The target was the DNA repair protein RecO from Candidatus Babeliales.

Target sequence: MEHFLISHAIVLKNWFPKKNKVTILHEQFGKINLFITEKHEASKLCNGSLIFCDIKKKESSYQCDFLDVYFIPFNPDTYDLYFVHDILKICLNFAPWQIMMQDIFTLILEIYQNLESVTSEQKKIHLLKLFLYLGIFPEDRLLYQIVVQGYRVDIDNIDQILYKALHYCWSSDQI

Starting minibinder sequence: SEERKKKKFRKAFKKHLKEHYKAADDAVDEYDERMANGGDEDADRIEDDAYFEVQRLNDEFEQAVIRAGAEIRAQ

The two are predicted to dock like this:
Amino acid sequence: MEHFLISHAIVLKNWFPKKNKVTILHEQFGKINLFITEKHEASKLCNGSLIFCDIKKKESSYQCDFLDVYFIPFNPDTYDLYFVHDILKICLNFAPWQIMMQDIFTLILEIYQNLESVTSEQKKIHLLKLFLYLGIFPEDRLLYQIVVQGYRVDIDNIDQILYKALHYCWSSDQI
Amino acid sequence: SEERKKKKFRKAFKKHLKEHYKAADDAVDEYDERMANGGDEDADRIEDDAYFEVQRLNDEFEQAVIRAGAEIRAQ
Repeated sequence: MEHFLISHAIVLKNWFPKKNKVTILHEQFGKINLFITEKHEASKLCNGSLIFCDIKKKESSYQCDFLDVYFIPFNPDTYDLYFVHDILKICLNFAPWQIMMQDIFTLILEIYQNLESVTSEQKKIHLLKLFLYLGIFPEDRLLYQIVVQGYRVDIDNIDQILYKALHYCWSSDQI
Repeated sequence: SEERKKKKFRKAFKKHLKEHYKAADDAVDEYDERMANGGDEDADRIEDDAYFEVQRLNDEFEQAVIRAGAEIRAQ
């Protein structure tokens, strides 16, 4: 039995009504499937929402009796839902199950806090950082220098690299 | 002003979120009614219909927020 007084998570994919299941990125447990007791709470969860939840770990499952929605990531100035959907898809497909990757959770929270001011260039860098933290570009040291260390080499090449990574991401199906 | 547009957007967002919550509640009620009255109806079909309806409601909510933002920016 584990007691969690405060528990934050990001909704990656809502599968309602299939077992009231929601795939989340949890701040302590990483990517897990959360089974929500209350149907009306489960059905209302928007993908991308930052939630507070209690979690009861029962053998091989995580159950939630109570949750509260803290933030829904819509930017009033840019209306760029594709950026948020890309973040969620990358995590849904490539984040390891039950392994917390602190850098990824922290990056998403920073993105959410600054959605009003994020530029198109910053969005590209953020998405590439997610791919790199998840090990999708393991062999490209130059890309690592551009994305993680902020080293500027060739802006035109960034679009092609990102396009290929996003195409790979959206062509892959994960559950 | 810029601040006025942000206030208008926040108001529109809250309105659409409330409508979304109502629609999601209605979708659950429909799902429960079909499952309870399920005679010949396949439970897997009822689950699939509810799944796709909730996905549609999420898409509709997102599009409503996008349209509201575009209308406010055009003012």

All structures and changes in binding described here were predicted by computer, and none was measured in the lab.

The first mutant carried D32→Y in the binder's first helix, where the aspartate formed a salt bridge with target K39. With this swap, the binder was predicted to bind far less tightly than its parent, the starting design. The mutant could not be placed reliably on the target. Tyrosine probably both forfeited the charge pairing and added awkward bulk, and D32 was retained.

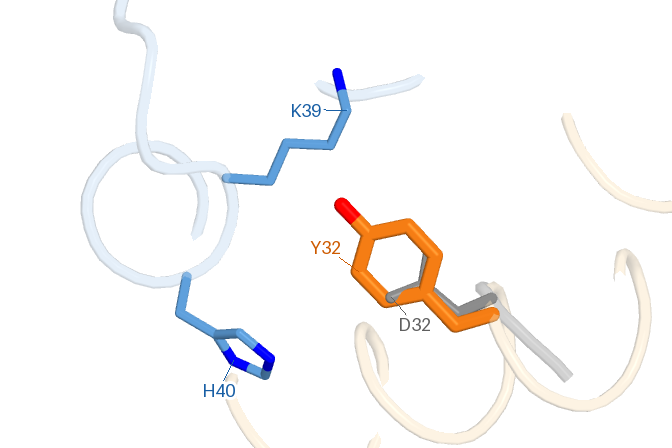
D32→Y is shown with target K39 and H40, with the old side chain gray, the new one orange and target residues blue, as in every close-up. Throughout, dashed lines are the polar contacts of just the one model drawn; a bond that most other predictions lack is treated as absent in the text.

K6→M replaced a lysine near the start of the first helix that paired with target E116. The swap left predicted binding about as it was. Methionine rested against target P76 instead, so a nonpolar contact may have offset the lost salt bridge, or neither mattered much. The parent was unchanged.

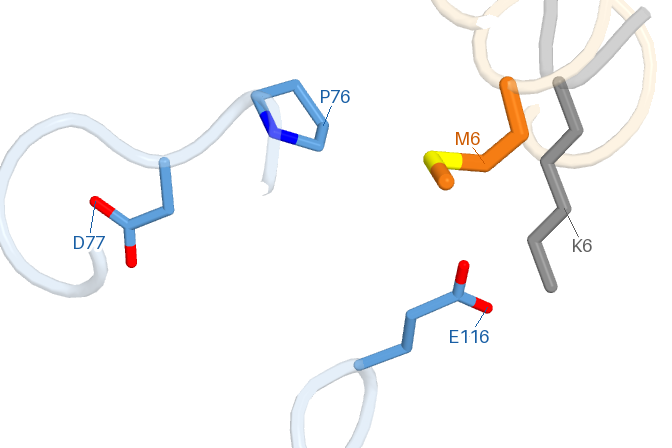
K6→M is shown with target P76, D77 and E116.

V54→F altered a second-helix valine that lay against target F16. In terms of predicted binding, it was an improvement over the parent. The phenylalanine kept that contact and also reached target P17 and S43, although binder A24 lost touch with target K44, and binder F61 with target F74. The larger ring probably filled space that valine had left open. This mutant became the parent.

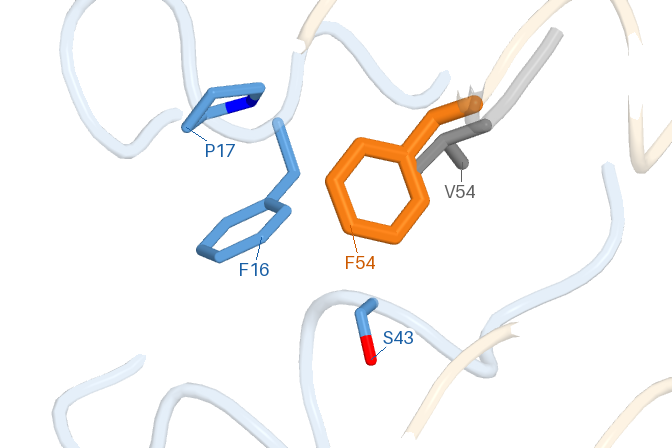
V54→F is shown with target F16, P17 and S43.

H20→F/Q63→L changed a first-helix histidine that only grazed target C46 and a second-helix glutamine with no lasting contact. With the pair, the binder ranked above the parent in predicted binding. F20 settled against target K44 and C46, while L63 stayed clear of the target. A hydrophobic ring suits cysteine and the hydrocarbon stem of lysine, making F20 the more plausible contributor, but neither swap was tested alone. Both were carried forward.

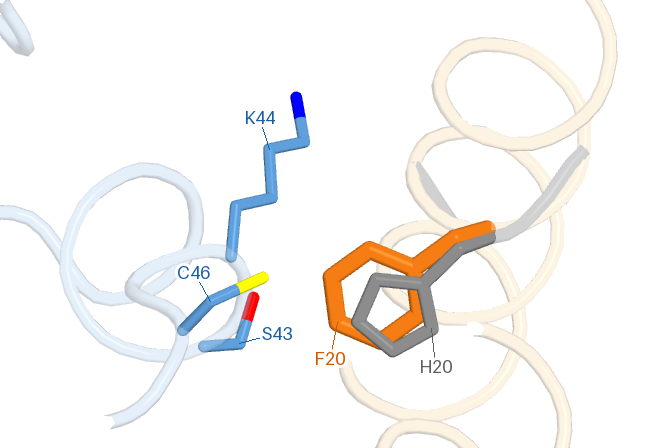
H20→F is shown with target S43, K44 and C46.

A24→P fell within the first helix, at an alanine that touched target S43. The modelled binder appeared to hold the target much less tightly, and no dependable bound structure emerged. Proline lacks the amide hydrogen needed for helical hydrogen bonding, so it probably distorted a stretch that faced the target. Alanine stayed.

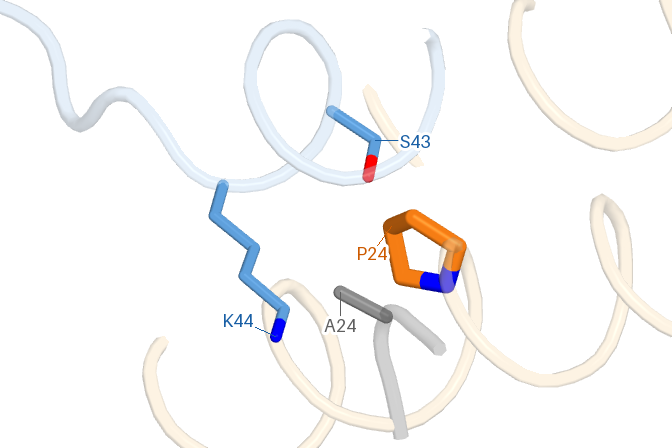
A24→P is shown with target S43 and K44.

R73→L, near the end of the second helix, replaced an arginine that hydrogen-bonded to the backbone of target P76 and touched target D77. Its computed effect on binding was negligible. Leucine leaned on target Y79, and binder F9 gained contact with target N75. This end of the helix seemed able to use either polar or nonpolar contacts. The parent kept R73.

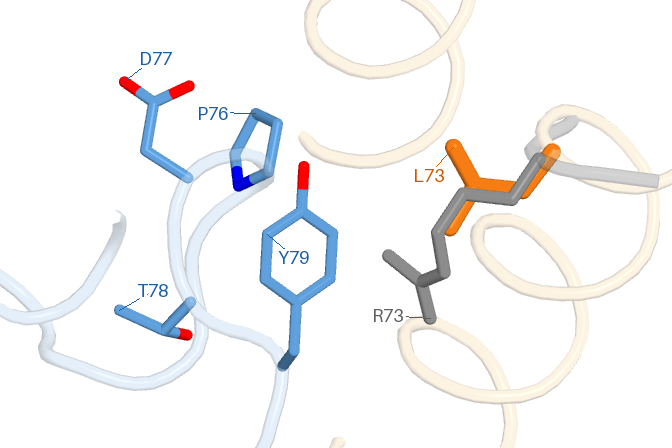
R73→L is shown with target P76, D77, T78 and Y79.

E47→T/E62→K replaced two glutamates in the second helix. E47 lay along target P17 and K18, while E62 touched target F74 and L81 and hydrogen-bonded to target H85. For predicted binding, the pair was a step backward. T47 kept the same neighbors, but K62 retained only F74, and binder N58 came against target C46. Lysine cannot accept a hydrogen bond as glutamate does, which suggested position 62 as the cause without establishing it. Neither swap was kept.

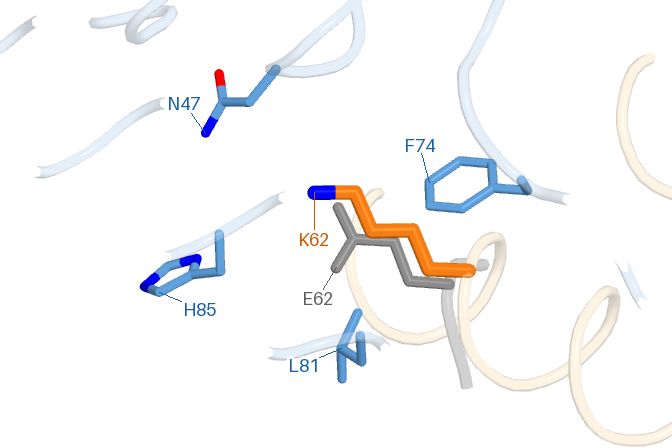
E62→K is shown with target N47, F74, L81 and H85.

F9→K changed a first-helix phenylalanine that sat against target P76 and D77. This mutant was predicted to rank far above the parent as a binder. Lysine preserved the contact with P76 and formed a salt bridge with D77. Elsewhere, binder F13 and V65 reached target N75, and binder E62 left target L81 and gained a hydrogen bond to target N47. Lysine probably suited the site because its stem could cover the proline while its charged tip met the aspartate, for which a phenyl ring is a poor partner. The mutant became the parent.

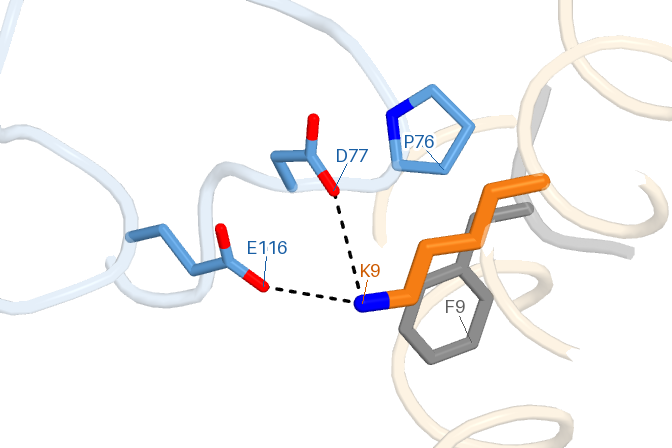
F9→K is shown with target P76, D77 and E116.

F20→L/F61→N replaced a ring on each binder helix. Both touched target C46, and F20 also touched target K44. With these swaps, the binder was expected to bind far less tightly, and its position on the target was uncertain. A smaller aliphatic side chain and a polar one probably made a poor cover for the cysteine, though their separate effects could not be distinguished. Both phenylalanines stayed.

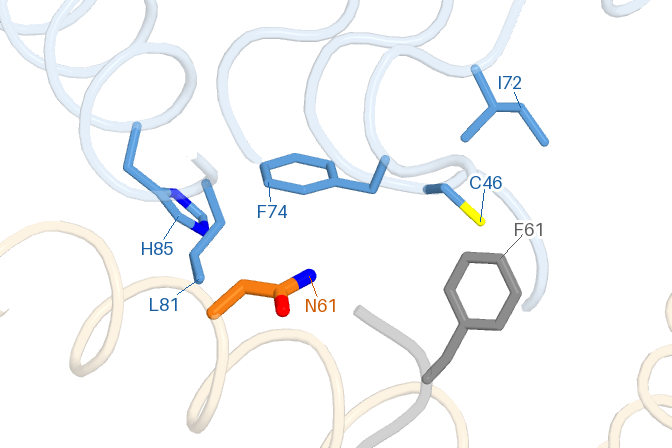
F61→N is shown with target C46, I72, F74, L81 and H85, with the mutant overlaid on the parent's bound position.

Y21→L altered a first-helix tyrosine that rested on target K44. The swap made little difference to predicted binding. Leucine rested on the same lysine, suggesting that nonpolar contact was enough here and that the ring and hydroxyl were dispensable. The parent kept Y21.

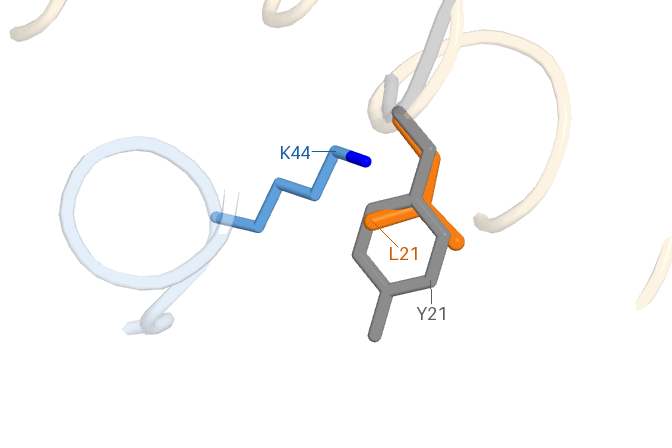
Y21→L is shown with target K44.

F20→I changed only the binder phenylalanine lying against target K44 and C46. In computed binding, it was a large step backward, with no trustworthy arrangement of the complex. Hydrophobicity alone was evidently insufficient. Histidine and phenylalanine had both been accommodated here, whereas the isoleucine and leucine mutants had fared badly, so the site may favor a flat ring. F20 was retained.

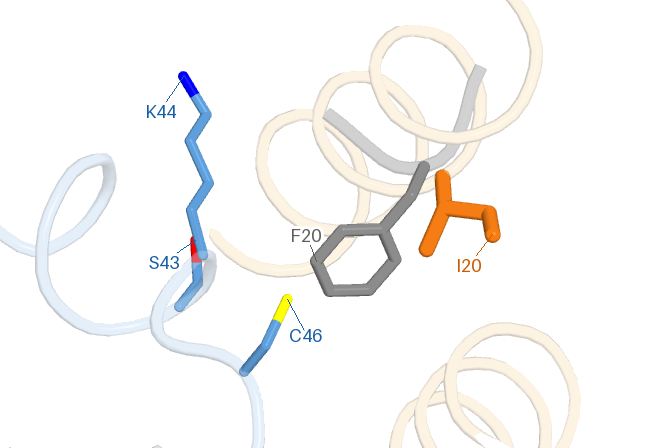
F20→I is shown with target S43, K44 and C46, with the mutant superimposed on the parent's bound position.

F13→S replaced a first-helix phenylalanine that spanned target I72, N75 and P76. The mutant ranked alongside the parent in predicted binding. Serine touched only P76, and the contacts did not explain why losing so much surface cost so little. The parent was unchanged.

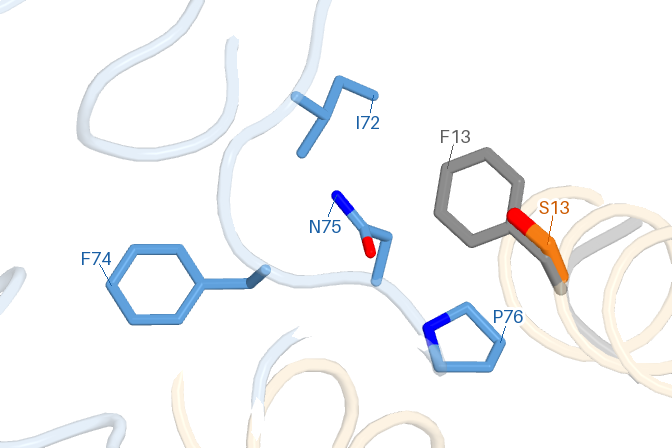
F13→S is shown with target I72, F74, N75 and P76.

E47→T was next made alone, at the binder glutamate beside target P17 and K18. With it, the modelled binder appeared to bind about as tightly as before. Threonine touched the same residues, so the negative charge seemed unnecessary. This pointed further toward E62→K as the liability in the earlier pair, although the parent had since changed. E47 stayed.

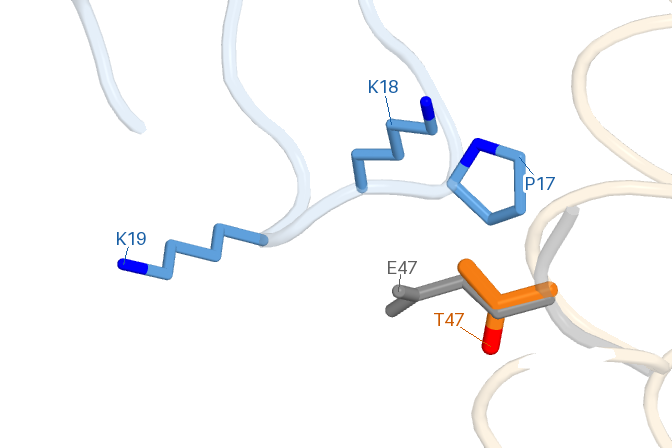
E47→T is shown with target P17, K18 and K19.

Y21→H/Y31→D replaced two first-helix tyrosines, which lay against target K44 and P17, respectively. Together the swaps sharply weakened predicted binding, leaving no credible placement on the target. Aspartate offers little of the flat surface that suits proline, and histidine is more polar than the leucine tolerated at position 21. Either or both could have been responsible, and neither was kept.

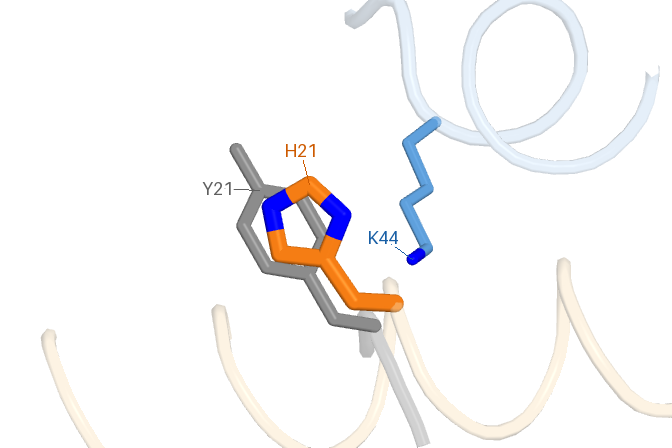
Y21→H is shown with target K44, with the mutant laid over the parent's bound position.

D48→E/Q55→M changed two second-helix residues, an aspartate paired with target K18 and a glutamine hydrogen-bonded to the backbone of target N14. In predicted binding, this was neither a gain nor a loss. E48 preserved the salt bridge, while M55 made no persistent contact. The pairing with K18 apparently tolerated a longer acid, and the backbone hydrogen bond seemed expendable in this combination. The parent was retained.

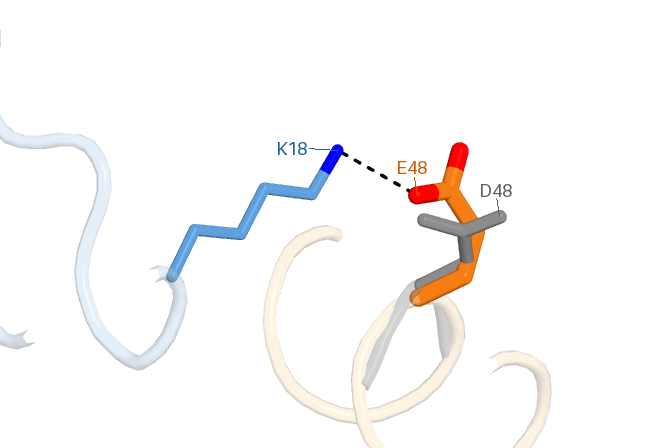
D48→E is shown with target K18.

E62→R replaced the binder glutamate that now hydrogen-bonded to target N47 and H85 and touched target F74. The mutant was predicted to rank below the parent. Arginine lay against F74 and H85 but made neither hydrogen bond. Binder L17 also lost contact with target I72, and binder V65 with F74. Like lysine, arginine probably could not stand in for a hydrogen-bond acceptor, and E62 stayed.

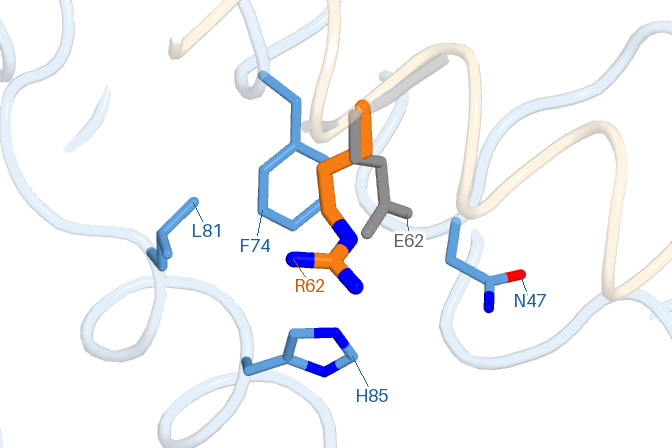
E62→R is shown with target N47, F74, L81 and H85.

E62→W put tryptophan in place of the same glutamate, among target N47, F74 and H85. With this swap, the binder was predicted to bind far less tightly. Tryptophan touched F74 and H85 and hydrogen-bonded to the backbone of N47, but the hydrogen bond to H85 was gone. Binder N58 and R73 gained contact with target C46 and D77, respectively, while binder K9 and F13 lost touch with target P76, and F13 with target N75 too. The bulky ring probably shifted the binder while lacking the acceptor oxygens, as lysine and arginine did. It was not kept.

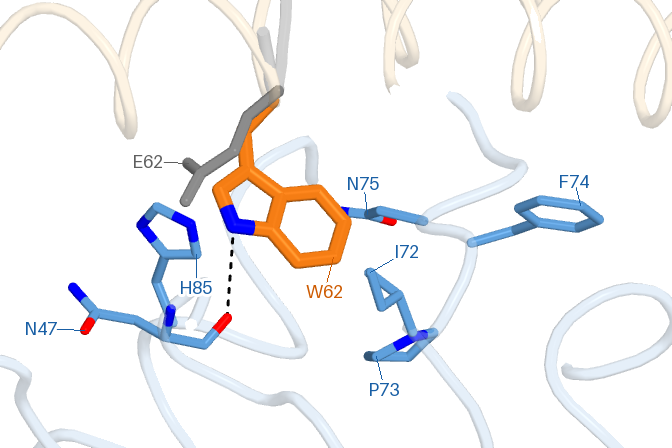
E62→W is shown with target N47, I72, P73, F74, N75 and H85.

The best design overall therefore carried F9→K/H20→F/V54→F/Q63→L. It had a confidently modelled interface and was predicted to bind far better than the starting design.

Final sequence: SEERKKKKKRKAFKKHLKEFYKAADDAVDEYDERMANGGDEDADRIEDDAYFEFQRLNDEFELAVIRAGAEIRAQ

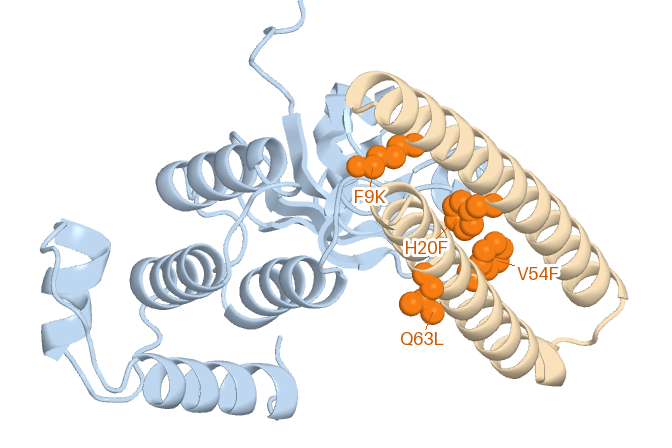
The final complex is shown with the target pale blue, the binder pale orange and the side chains that differ from the start as orange spheres.

The predictions favored a binder that covered this target's nonpolar patches with rings and met the nearby polar groups with matching partners. Phenylalanine suited binder position 54, against target F16, P17 and S43, and position 20, against target K44 and C46. Lysine at binder position 9, beside target P76 and D77, gave the largest predicted gain. Aspartate was favored at binder position 32, opposite target K39, and glutamate at 62, between target N47 and H85. Binder F61 and Y31 also appeared worth keeping, though each was changed only in a pair. Binder positions 6, 13, 21, 47, 48, 55 and 73 each tolerated a replacement with no predicted gain.

The predictions argued against proline at binder position 24, a branched aliphatic side chain at 20, tyrosine at 32, and a positive or bulky aromatic residue at 62. They favored added bulk where there seemed to be room for it, and a side chain that could pair where the target presented a charge.